This site on a bacterial thioesterase posed a problem of mixed chemistry. It ran across β-strands, loops and a C-terminal helix, with acidic and basic side chains interspersed among nonpolar ones. A binder had to cover that surface without stripping water from charges it could not pair.

Target sequence: MPRVFTQTFTVPPDAIDELRHVNNLKYLAWMQDVAIAHSTARGWPLERYLRSGAGFVVRSHAIEYRRPAFLGEEIALHTWVAGFGQRSSPRKYLFRRTRDNQILATAETGWVFVDFRSGQPRDIPDDLRAAFEVVPPEEEEALLAA

Starting antibody Fv: VH: QVQLQESGPGLVKPSETLSLTCTVSGFSLTNFDMHWVRQAPGKGLEWLGVIRYDGNAYYNTPFTSRLTISVDTSKNQFSLKLSSVTAADTAVYYCAREIFTDLRHWGQGTLVTVSS VL: EIVLTQSPDFQSVTPKEKVTITCRASQSIGSKLHWYQQKPDQSPKLLIKHADVLFSGIPSRFSGSGSGTDFTLTINSLEAEDAATYYCQQFSIDSFTFGQGTKLEIK

All structures and binding outcomes here came from a computational model, and none was measured in the lab. H: and L: mark the antibody's heavy and light chains, numbered sequentially rather than by an antibody scheme, and unprefixed residues belong to the target. Each variant was built on the best design so far, the parent sequence, and replaced it only if predicted to bind better.

## Variant 1: H:105 and L:55

With H:H105R and L:F55W, predicted binding was reduced. In CDR-H3, H:His105 had hydrogen-bonded to Glu141, and arginine made that a salt bridge. In CDR-L2, tryptophan rested on Pro137 as phenylalanine had. However, three hydrogen bonds disappeared elsewhere, and H:Arg104 and L:Lys49 ended up near the similarly charged Lys92. The larger side chains may have disturbed the surrounding fit.

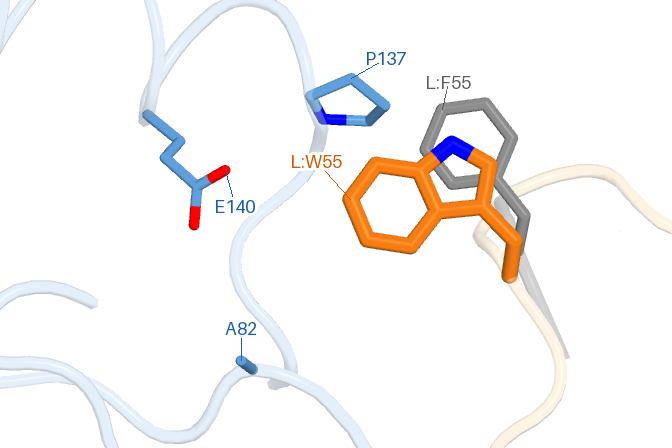
L:F55W with Ala82, Pro137 and Glu140, showing the old side chain in gray, the new one in orange and target residues in blue. Only one of the repeated predictions is pictured each time, with dashes for its possible hydrogen bonds; the discussion ignores those that don't recur across predictions.

## Variant 2: H:31, H:32 and H:58

The combination of H:N31K, H:F32Y and H:Y58N was predicted to bind worse. H:Asn31 had linked Arg66, Ile103 and Leu144, whereas lysine reached only the terminal Ala145 and Ala146. H:Tyr32 kept the Leu144 contact but traded Ala145 for a hydrogen bond to the Glu141 backbone. H:58 had no lasting contact either way. Losing the compact asparagine's links was one plausible cost.

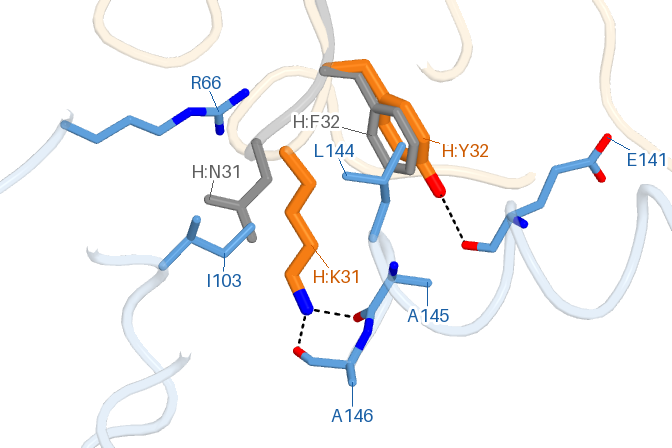
H:N31K and H:F32Y with target residues Arg66, Ile103, Glu141 and Leu144 to Ala146.

## Variant 3: L:30 and L:52

L:G30S with L:D52E improved predicted binding, and both changes were carried forward. The new serine grazed Arg59 and Ser60, where glycine had made no stable contact. L:Glu52 kept the aspartate's hydrogen bond to Ser88 but no longer lay against Gly85. These small differences did not clearly explain the gain.

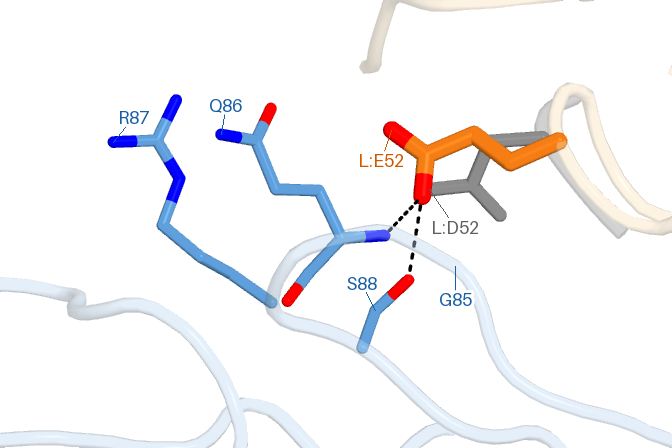
L:D52E beside the target segment from Gly85 to Ser88.

## Variant 4: L:30, L:52 and L:56

Together, L:S30A, L:E52D and L:S56G gave a large predicted loss. Alanine gave up the light touch on Arg59 and Ser60, aspartate resumed its original contacts with Gly85 and Ser88, and glycine lost the serine's contact with Pro137. Undoing the previous changes while also loosening CDR-L2 may have compounded the damage.

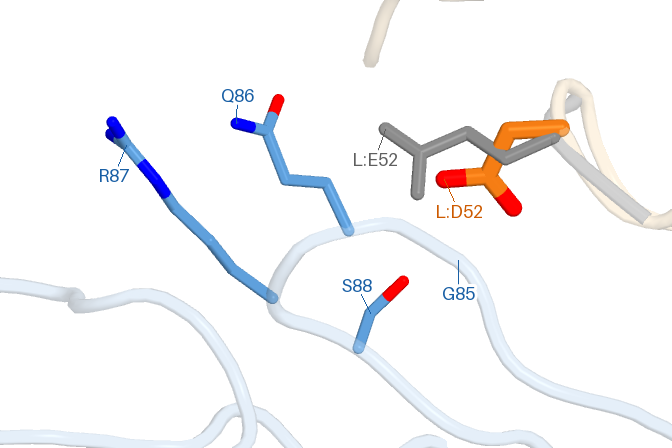
L:E52D with target residues Gly85, Gln86, Arg87 and Ser88.

## Variant 5: H:29

On its own, H:L29V reduced predicted binding. Neither residue made a lasting contact with the target, yet nearby H:Asn31 lost its hydrogen bonds to Arg66 and Leu144. This position commonly supports CDR-H1 from beneath, so the shorter, β-branched valine probably altered how the loop sat.

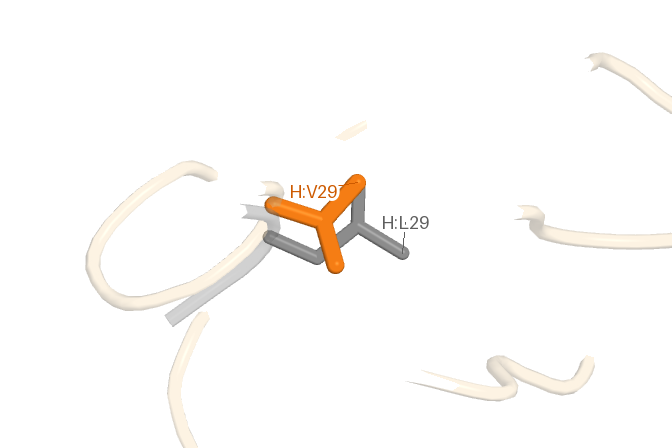
H:L29V, with no target residue near enough to draw.

## Variant 6: H:99, L:31 and L:52

The variant carrying H:I99H, L:S31R and L:E52L was predicted to bind far worse. The old residues had contacted Glu141, Arg59 and Ser88, respectively. The new complex could not be placed reliably, so its contacts were unknown. On chemistry alone, arginine could have repelled Arg59, and a leucine side chain could not hydrogen-bond to Ser88.

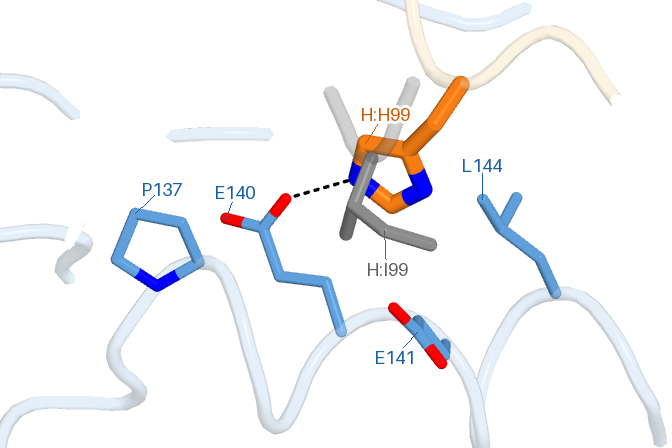
H:I99H with target residues Pro137, Glu140, Glu141 and Leu144.

## Variant 7: H:52 and L:31

After H:R52H and L:S31Y, predicted binding was essentially unchanged. Histidine lost the arginine's marginal contact with Glu64. Tyrosine exchanged the serine's hydrogen bond to Arg59 for packing against Arg59, Ser88 and Val112, so the added surface may have offset the lost polar contacts.

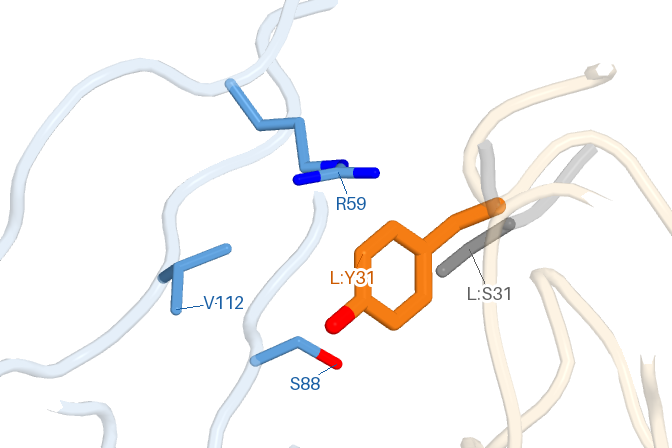
L:S31Y with target residues Arg59, Ser88 and Val112.

## Variant 8: L:31

The single change L:S31D produced a predicted gain and entered the parent sequence. The hydrogen bond to Arg59 became a salt bridge, and neighboring L:Lys32 gained another with Glu108. Aspartate likely suited this spot because it supplied a complementary charge with little extra bulk.

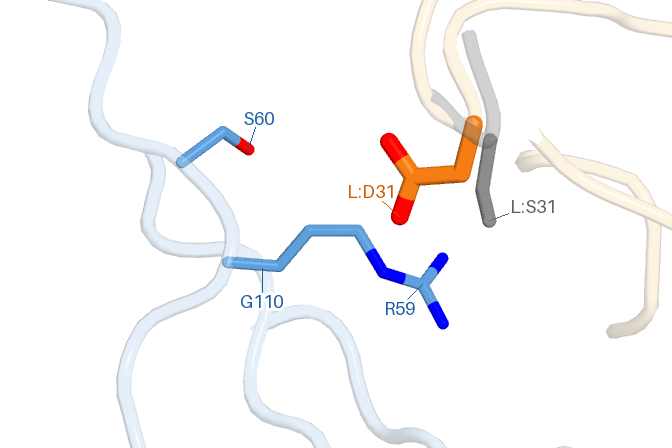
L:S31D with target residues Arg59, Ser60 and Gly110.

## Variant 9: L:50 and L:91

Pairing L:H50F with L:F91I was expected to hurt binding. L:His50 had lain against Pro90 and Lys92, while phenylalanine met Pro90 and Glu108. Isoleucine lost L:Phe91's faint contact with Glu108. Around Lys92, a hydrogen bond from the H:Phe100 backbone vanished and two positive antibody side chains drew close. A purely nonpolar ring may have been a poor match for these charged surroundings.

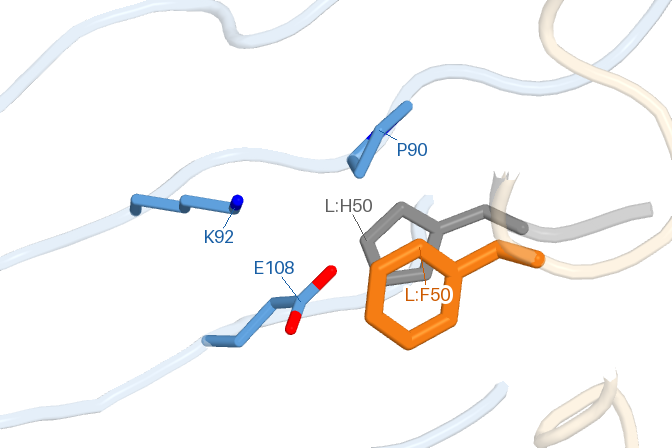
L:H50F with target residues Pro90, Lys92 and Glu108.

## Variant 10: H:33, H:99 and H:101

With H:D33N, H:I99F and H:T101S, the Fv was predicted to bind better, and all three changes were kept. H:Asp33 had sat close to Glu64, and asparagine removed that like-charge pairing while preserving the shape. H:Ile99 had touched only Glu141, whereas phenylalanine spread across Lys92, Glu140, Glu141 and Leu144. H:101 remained peripheral.

Elsewhere, L:His50 gained a hydrogen bond to Glu108 and L:Glu52 reached the backbones of Gln86 and Arg87, although H:Phe100 lost some contacts. Charge relief and broader packing were both plausible contributors, but neither was tested alone.

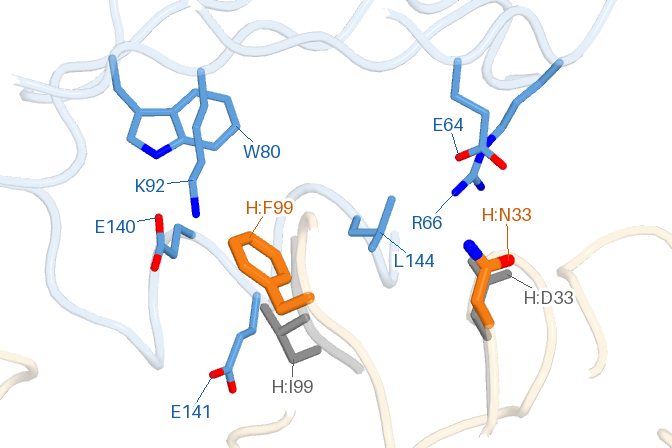
H:I99F and H:D33N with target residues including Glu64, Lys92, Glu140, Glu141 and Leu144.

## Variant 11: H:104

H:R104L sharply reduced predicted binding. Arginine had formed salt bridges with both Glu140 and Glu141, while leucine merely brushed Pro137. CDR-H1 also lost contacts with Leu144 and Ala145, and a new bridge between H:Asp102 and Lys92 did not compensate. Pairing with the acidic helix apparently outweighed the arginine's awkward proximity to Lys92.

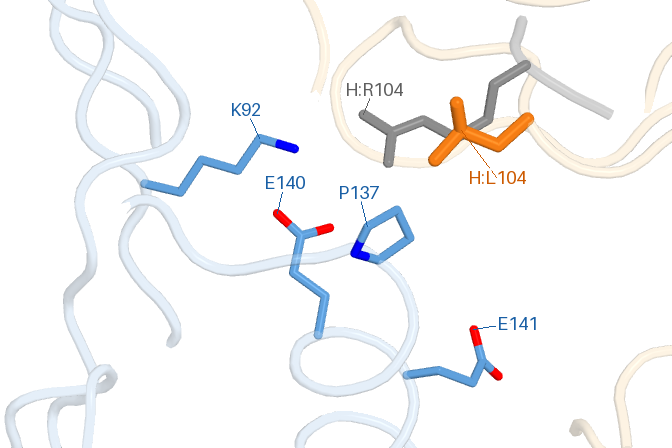
H:R104L with target residues Lys92, Pro137, Glu140 and Glu141.

## Variant 12: H:53, L:30 and L:31

Combining H:Y53T, L:S30I and L:D31G left predicted binding about the same. Threonine still touched Arg66 but lacked the tyrosine's hydrogen bond to its backbone. Glycine surrendered the Arg59 salt bridge and a hydrogen bond to Ser60, while isoleucine settled against Arg59. That packing may have compensated, suggesting more than one way to engage this arginine.

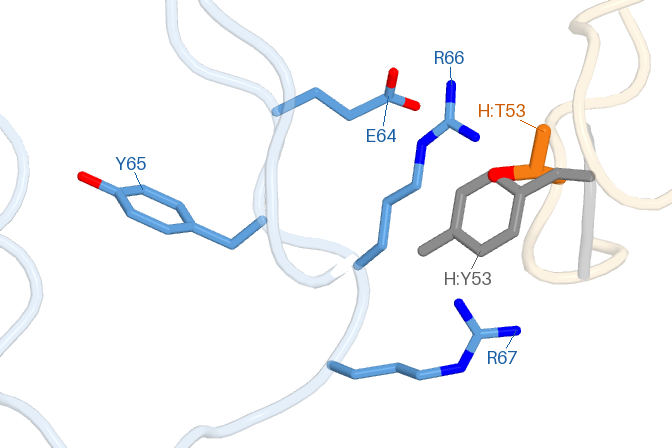
H:Y53T beside target residues Glu64 to Arg67.

## Variant 13: H:99, H:104 and L:32

H:F99Y, H:R104D and L:K32M together brought a large predicted loss. Tyrosine hydrogen-bonded to Glu140 but no longer covered Lys92 or Glu141. Aspartate lost both of the arginine's salt bridges, and L:32 stayed marginal. Given variant 11, removing H:Arg104 was the likeliest cause.

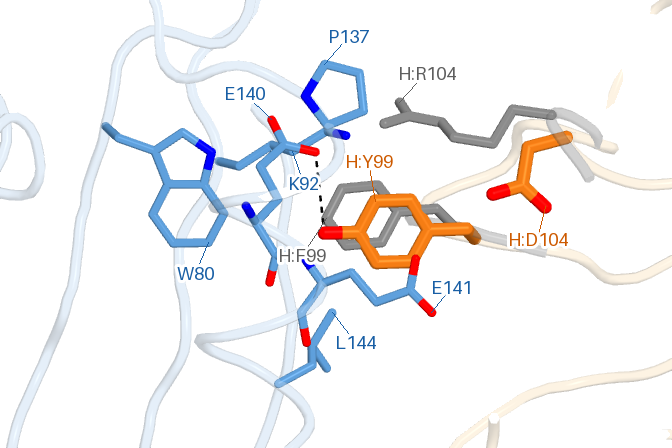
H:F99Y and H:R104D with target residues including Lys92, Glu140, Glu141 and Leu144.

## Variant 14: H:99 and H:105

The H:F99N and H:H105Y pair was predicted to bind worse. Asparagine offered a hydrogen bond to Glu140 in place of the ring's broad packing, and tyrosine lost the histidine's bond to Glu141. The bridge from H:Arg104 to Glu141 also went. A small polar residue seemed a poor substitute for the ring, although the tyrosine may have contributed.

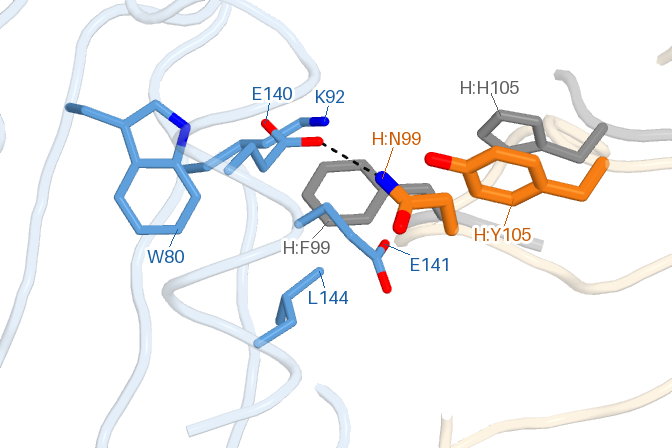
H:F99N and H:H105Y with target residues Trp80, Lys92, Glu140, Glu141 and Leu144.

## Variant 15: H:52, H:53 and H:104

With H:R52K, H:Y53F and H:R104D, predicted binding was greatly reduced. Lysine did not keep the salt bridge that H:Arg52 by then made with Glu64. Phenylalanine lay against Glu64 and Arg66 but lost the hydrogen bond to the Arg66 backbone. H:Asp104 put a negative charge near Glu141, and that switch from attraction to repulsion probably dominated.

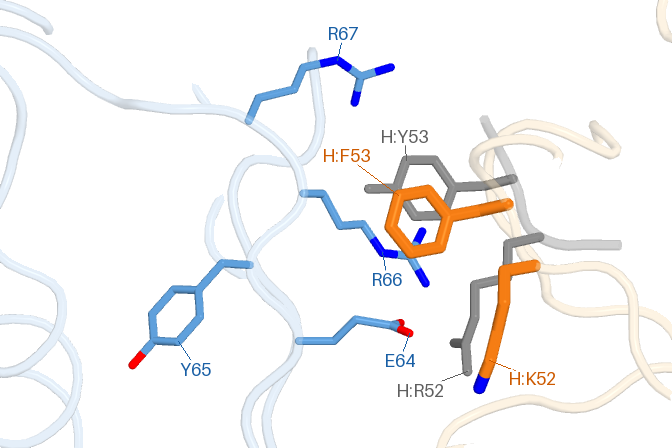
H:Y53F and H:R52K with target residues Glu64, Tyr65, Arg66 and Arg67.

## Variant 16: H:31 and H:105

Introducing H:N31Y and H:H105Y led to a predicted loss. H:Tyr31 retained the backbone hydrogen bond to Arg66 and touched Ala145, but gave up Ile103 and the bond to Leu144. H:Tyr105 preserved the Glu141 hydrogen bond this time, so the contacts pointed tentatively to H:31, consistent with variant 2.

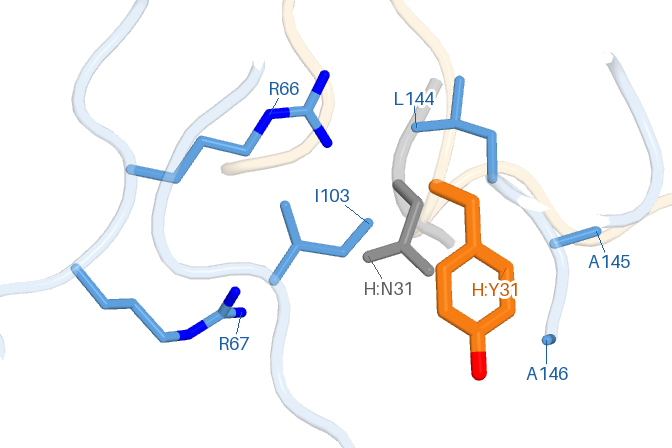
H:N31Y with target residues including Arg66, Ile103, Leu144 and Ala145.

## Variant 17: L:55

L:F55D was expected to hurt binding severely. Phenylalanine had rested on Pro137, whereas aspartate found no stable partner, and the heavy chain lost contacts with Glu141, Leu144 and Ala145. Aromatic rings pack well against proline, and this one probably helped seat the Fv along the helix.

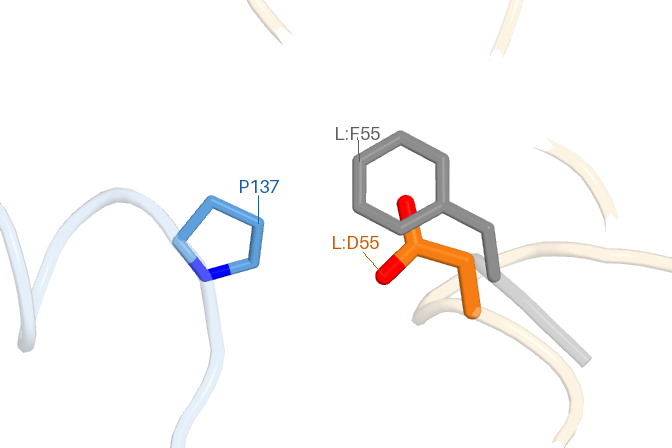
L:F55D beside target residue Pro137.

## The resulting design and the target's preferences

The best design was variant 10, predicted to bind far better than the starting Fv. It carried L:G30S, L:S31D, L:D52E, H:D33N, H:I99F and H:T101S.

Final sequence: VH: QVQLQESGPGLVKPSETLSLTCTVSGFSLTNFNMHWVRQAPGKGLEWLGVIRYDGNAYYNTPFTSRLTISVDTSKNQFSLKLSSVTAADTAVYYCAREFFSDLRHWGQGTLVTVSS VL: EIVLTQSPDFQSVTPKEKVTITCRASQSISDKLHWYQQKPDQSPKLLIKHAEVLFSGIPSRFSGSGSGTDFTLTINSLEAEDAATYYCQQFSIDSFTFGQGTKLEIK

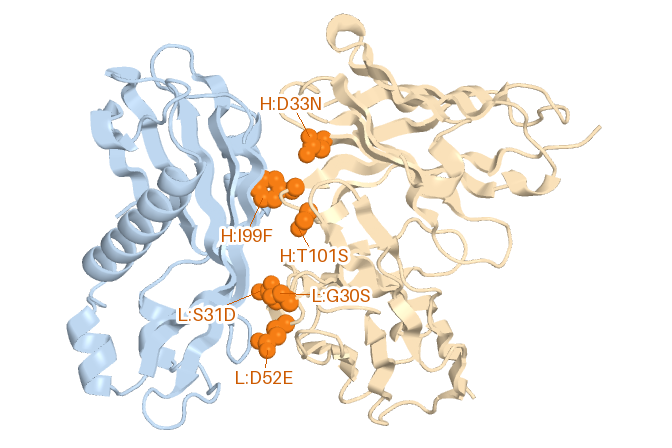
The whole final complex, with the target in pale blue, the binder in pale orange and side chains differing from the start as orange spheres.

The predictions most clearly favored a binder that met the C-terminal helix with both charge and packing: arginine at H:104 for Glu140 and Glu141, and phenylalanine at L:55 for Pro137. They also favored a nonpolar ring at H:99, a compact asparagine at H:31 and histidine at H:105, though that evidence came from combined changes. H:Arg97 bridged to Glu141 and H:Phe100 covered Trp80, Lys92 and Thr106, but neither was varied.

Along the strands and loops, the favored residues were mostly polar. Aspartate at L:31 paired with Arg59, although a variant with nonpolar packing next door did about as well. Glutamate at L:52 bonded to Gln86, Arg87 and Ser88, histidine at L:50 to Glu108, and a neutral H:33 avoided a like charge beside Glu64.

The predictions argued against removing the positive charge at H:104, placing an acid at L:55 or shortening the supporting leucine at H:29. Less conclusively, they disfavored larger side chains at H:31 and H:105, and trading the broad packing at H:99 for hydrogen bonds.